User: Which surface of the CBS domain protein from Methylophaga does this 65-residue minibinder cover?

Target: MMNVKEIMNTEVKAISPSTLVREAAQIMRDQDIGFLLIADENTLVGTITDRDIVTRGVSQVNDLSEISVDEVMTVKVLACHEENTIEEVATLMNEEQVQRMPVFNDENNLVGVVSIGDMAQHLNSVQVGQALKGIKEGVHTTH

Starting binder: SNQERALRKYAKHFLKKMGKKPTKERIEKVAKRAKEQALKNGEPGGEPNYEVFKEVVEEIEKEEQ

Reply: It covers a patch of strands and loops with hydrophobic residues (V45, M73, V75, V77, F104), acidic ones (D40, E41, and helical D70 and E71) and the basic K76. The binder's first helix supplies most contacts, joined mainly by a loop and the third helix. Every structure and outcome here is a computed view of the interface, and none is a laboratory measurement.

User: Would the F53L variant bind the target less well than the starting design?

Reply: Yes, it is predicted to bind less well. Binder F53, in the third helix, rests against target V75, and with leucine no reliable binding arrangement emerges. The smaller side chain may cover that valine less fully.

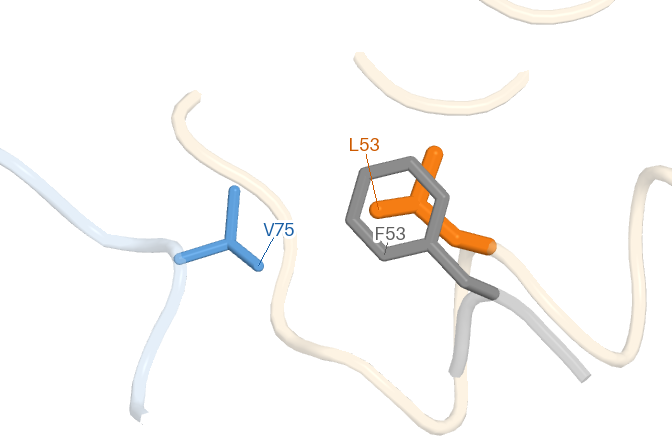
F53L beside target V75, with the old side chain gray, the new one orange and target residues blue. Dashes in these pictures mark polar contacts in a single prediction; a bond that most other predictions lack is treated as absent in the text.

User: Does the binder bind better with F53I?

Reply: No, predicted binding is worse. Isoleucine also leaves the binder's placement uncertain, suggesting that target V75 favors the broad ring over these aliphatic side chains. The starting design remains the incumbent, the best so far.

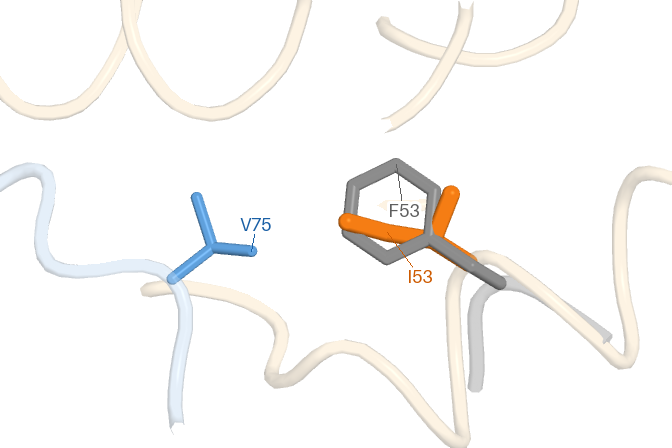
F53I laid onto the earlier design's pose, beside target V75.

User: How would binding shift with V30I?

Reply: It is predicted to strengthen, and V30I is carried forward. Neither residue at this second-helix position keeps contact with the target, but binder A6 now meets target V45, and binder L7 meets V75. The extra carbon may adjust internal packing and so reseat the first helix.

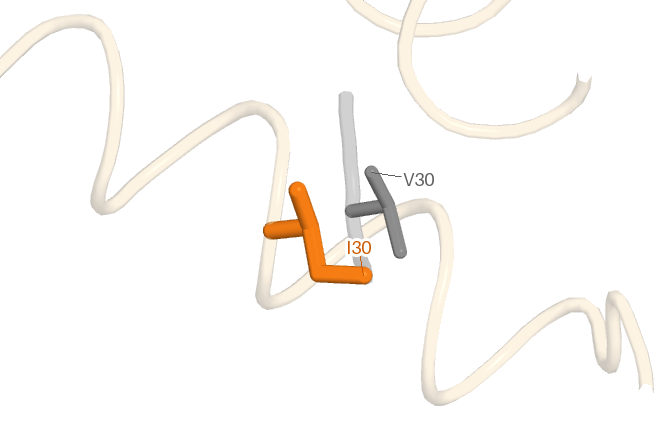
V30I, with no target residue close enough to draw.

User: Does E47Q strengthen or weaken the complex?

Reply: It greatly weakens the modelled complex. Binder E47, in the loop, lies against target T74 and K76 and forms a salt bridge with the lysine. Glutamine has a similar shape without the charge, and yields no dependable placement. Losing the charge with nothing to compensate may be the cause.

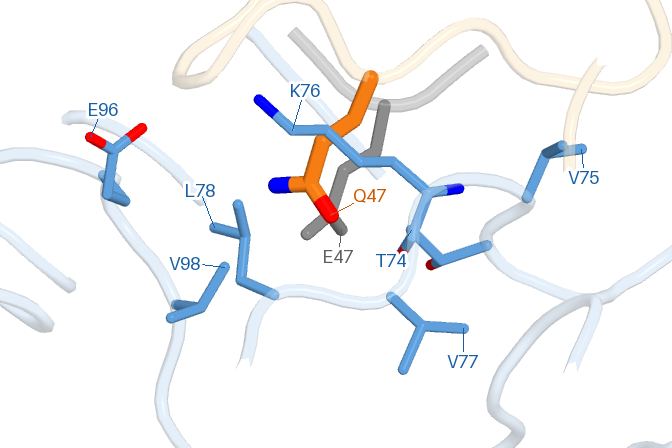
E47Q among target residues including T74, V75 and K76.

User: Is the interaction likely to be reinforced by N2L?

Reply: Yes, reinforcement is predicted, and N2L joins the incumbent. Binder N2, at the start of the first helix, only grazes target V77, A79 and N108. Leucine settles against V77 and F104, whose nonpolar surfaces plausibly suit it better than an amide.

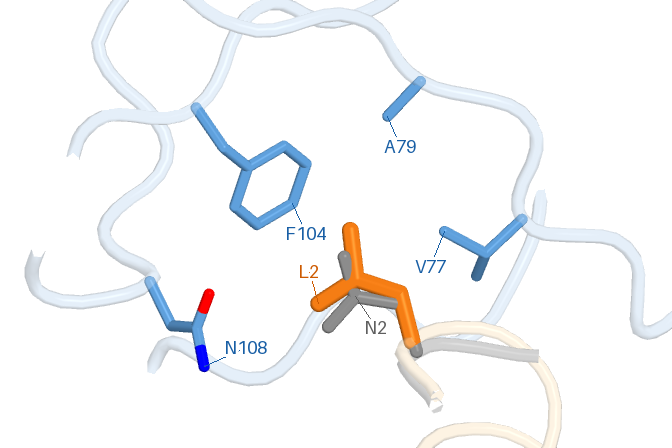
N2L near target V77, A79, F104 and N108.

User: Would a variant with L2N and Q3Y bind less well than the incumbent?

Reply: Yes, far less well in the prediction. Binder position 2 keeps target F104 but loses V77. Binder Q3 hydrogen bonds to the backbone of target V75 and V77, while tyrosine retains only the contact with K76. A new hydrogen bond from binder G45's backbone to K76 apparently cannot compensate. Both replacements may contribute to the loss.

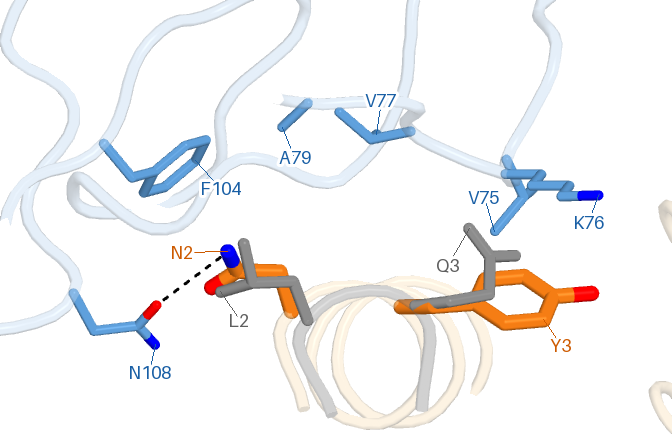
L2N and Q3Y near target V75, K76, V77 and F104.

User: Does the binder do better with Y50E?

Reply: No, it is expected to bind far worse. Binder Y50, in the third helix, leans on target E71, and the variant finds no convincing fit. Glutamate would remove the ring and bring negative charge toward target D70 and E71, probably causing repulsion.

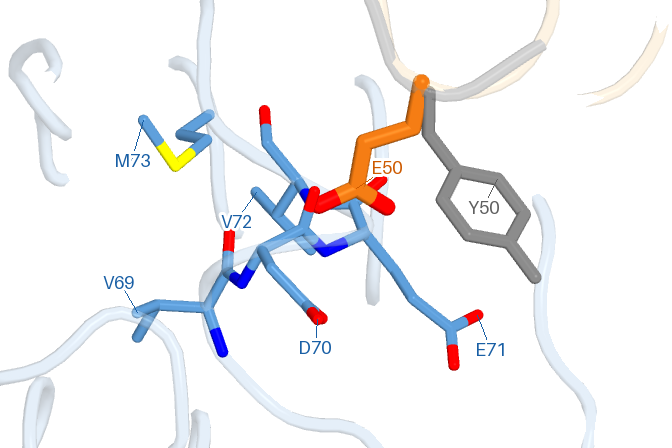
Y50E laid onto the earlier design's pose, near target D70, E71 and M73.

User: How would binding shift if the binder took on H13R?

Reply: It is predicted to weaken sharply. Binder H13, in the first helix, touches target P17 and D70 and hydrogen bonds to D70. With arginine the docking becomes uncertain. Its charge should suit the aspartate, so its length or shape may be the problem.

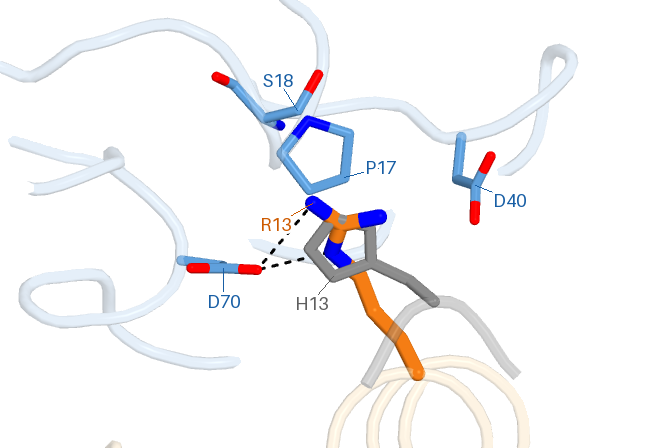
H13R near target P17, S18, D40 and D70.

User: Does Y50M strengthen or weaken the complex?

Reply: It weakens the predicted complex greatly. The tyrosine's contact with target E71 gives way to an unresolved interface. Since neutral methionine also fares badly, repulsion alone cannot explain this position, and the tyrosine itself probably matters.

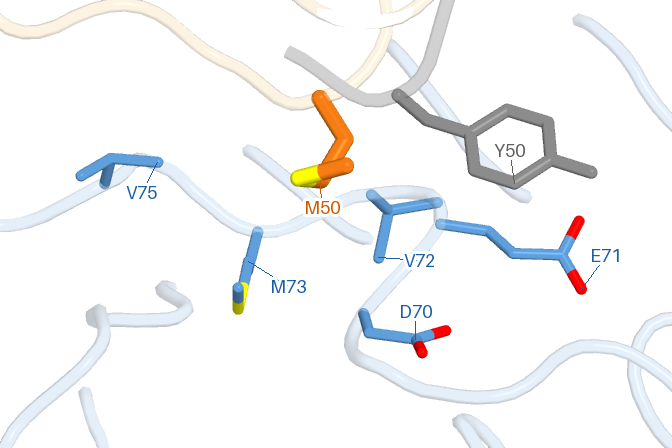
Y50M near target D70, E71 and M73.

User: Is Y10F likely to reinforce the interaction?

Reply: Yes, the computed interaction improves, and Y10F is kept. Binder Y10, in the first helix, contacts target V45, D70, M73 and V75 and hydrogen bonds to D70's backbone. Phenylalanine gives up that bond and V45 but keeps the rest, while binder Y50 gains contact with D70. The hydroxyl may cost more to bury than its bond repays.

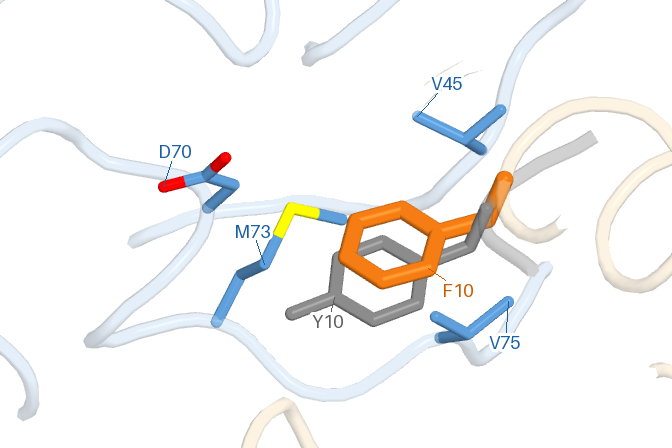
Y10F among target V45, D70, M73 and V75.

User: Would a variant with Q3Y and H13N bind less well than the incumbent?

Reply: Yes, predicted binding is far poorer. The replacements remove binder Q3, which bonds to the backbone of target V75 and V77, and binder H13, which touches P17 and bonds to D70. No trustworthy arrangement remains, and the two effects cannot be separated.

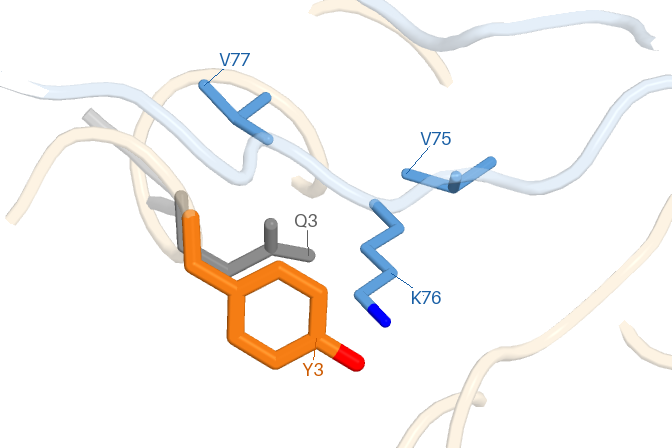
Q3Y near target V75, K76 and V77.

User: Does the binder bind better with F10R?

Reply: No, it is modelled as binding far worse, with no settled position on the target. Binder F10 sits against target D70, M73 and V75. Arginine could in principle pair with D70, but would probably push charge against the two hydrophobic residues.

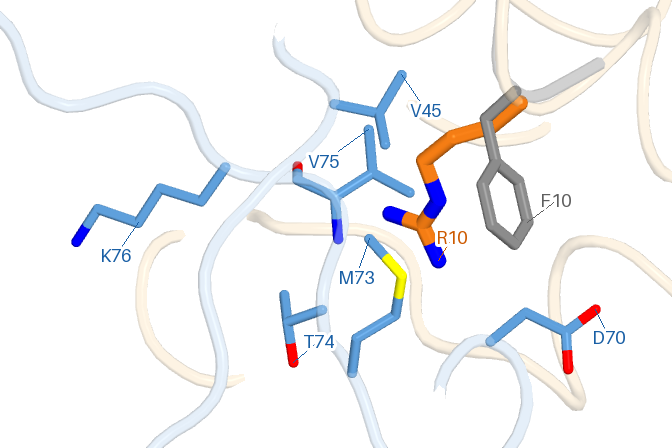
F10R laid onto the earlier design's pose, near target D70, M73 and V75.

User: How would binding shift with A6I?

Reply: It is expected to weaken greatly. Both residues at this first-helix position touch target V45, but other contacts rearrange. Binder Q3 loses its bond to target V75, L7 loses V75, and Y50 loses D70. Binder Q3 and L7 gain packing against V77, and binder G45 forms a backbone hydrogen bond with target E96. The added bulk seems to displace the binder.

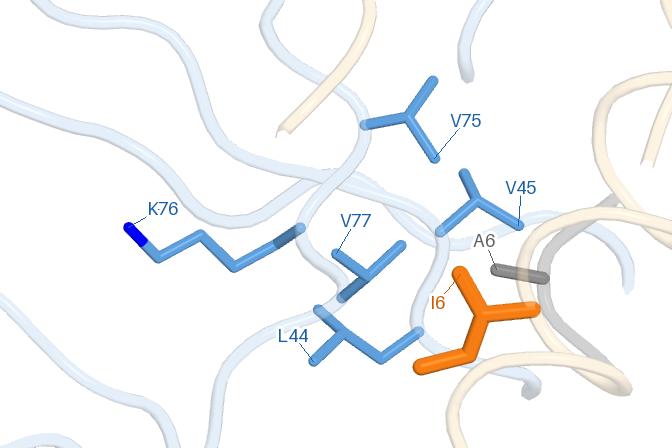
A6I near target V45, V75 and V77.

User: Does R5T strengthen or weaken the complex?

Reply: It does neither in the prediction, so the incumbent keeps R5. This first-helix arginine lies against target T43 and N108, whereas threonine merely brushes T43. Those contacts apparently contribute little.

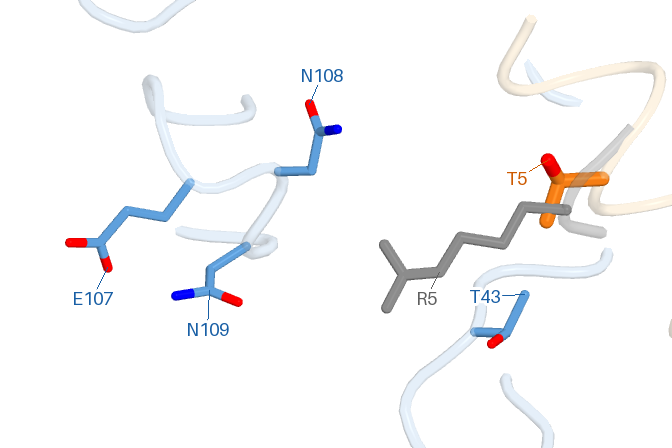
R5T near target T43, E107, N108 and N109.

User: Is the interaction likely to be reinforced by A6W?

Reply: No, it is predicted to be severely undermined. Binder A6 fits against target V45, while the tryptophan variant cannot be placed reliably. As with isoleucine, there is probably too little room.

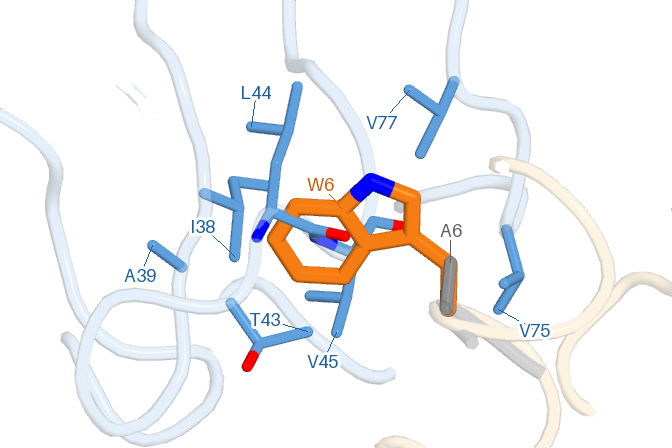
A6W laid onto the earlier design's pose, near target T43, V45 and V75.

User: Would a variant with L39V and E47Y bind less well than the incumbent?

Reply: No, it is predicted to bind better, and both replacements are carried forward. Binder position 39, in the second helix, has no lasting target contact before or after. Binder E47 touches target K76, by now without a salt bridge, and tyrosine keeps that contact. A ring along the lysine may offer packing that glutamine cannot, but neither replacement is tested alone.

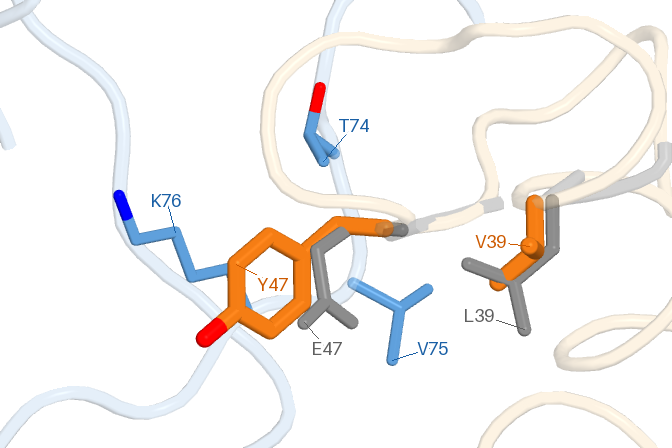
The L39V and E47Y variant, with target T74, V75 and K76.

User: Does the binder bind better with K9R?

Reply: No, computed binding is far worse. Binder K9, in the first helix, lies across target D40, T43 and V45 and forms a salt bridge with E41. Arginine keeps only T43, and binder A6 also loses V45. The charge is unchanged, so the site probably favors lysine's slimmer tip.

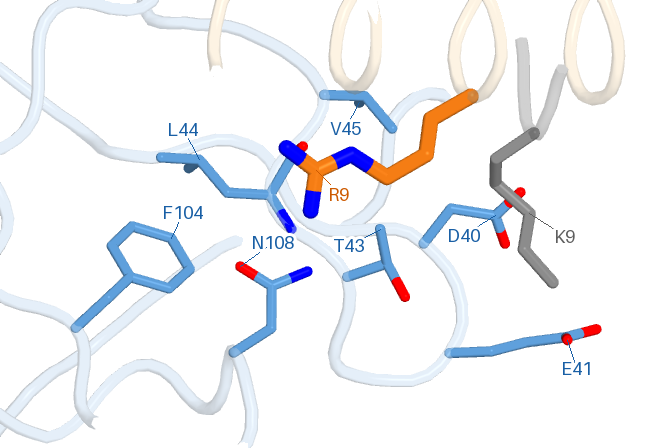
K9R near target D40, E41, T43 and V45.

User: How would binding shift if the binder took on F10Y?

Reply: It is predicted to weaken greatly. Binder F10's packing against target D70, M73 and V75 gives way to an uncertain placement. The direction agrees with the earlier comparison, though the contacts do not explain why the hydroxyl is now so much more disruptive.

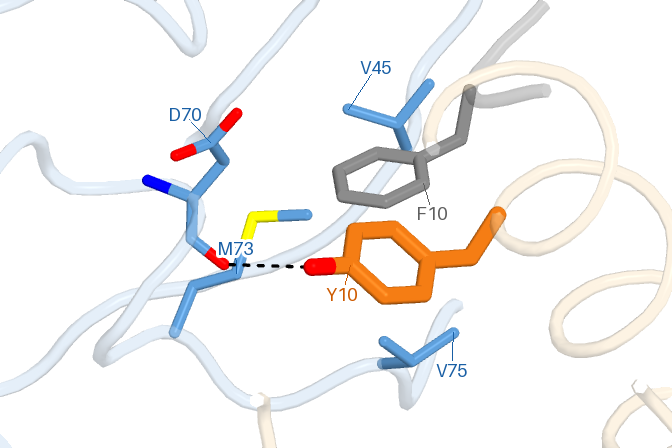
F10Y among target V45, D70, M73 and V75.

User: Does A6V strengthen or weaken the complex?

Reply: It greatly weakens the modelled complex. Alanine touches target V45, while valine leaves no clear binding mode. Together with isoleucine and tryptophan, this suggests that even two added carbons crowd the site.

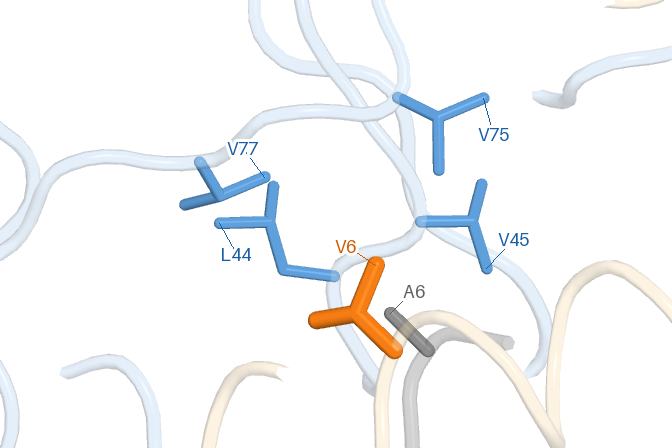
A6V near target L44, V45, V75 and V77.

User: Which design is best overall, and what does this target want from a binder?

Reply: The best carries N2L, Y10F, V30I, L39V and E47Y. It is predicted to bind far better than the start, with a confidently modelled interface.

Final binder: SLQERALRKFAKHFLKKMGKKPTKERIEKIAKRAKEQAVKNGEPGGYPNYEVFKEVVEEIEKEEQ

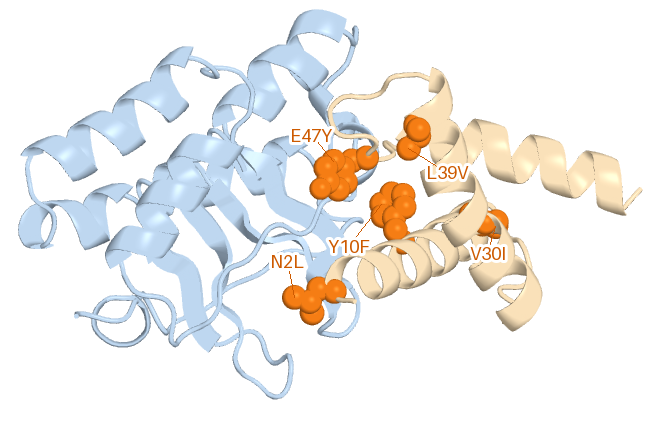
The final complex, with the target pale blue, the binder pale orange and side chains that differ from the start as orange spheres.

The predictions favor close nonpolar packing: binder L2 against target F104, F10 against M73 and V75, F53 against V75, and a small A6 against V45. Around these, they favor binder K9 paired with target E41, H13 bonded to D70, and Y50 against D70 and E71.

Binder Q3 bonds to the target backbone at V75 and V77 and looks worth keeping, though it is replaced only in combinations. Likewise, binder Y47 against target K76 is supported only together with V39. Binder I30 seems to help indirectly, and position 5 tolerates threonine. Binder L7 touches target V75, and K17 forms salt bridges with D70 and E71, but neither is varied.

The predictions disfavor bulk at binder position 6, a hydroxyl or positive charge at 10, arginine at 9 or 13, glutamine at 47, and loss of the rings at 50 or 53.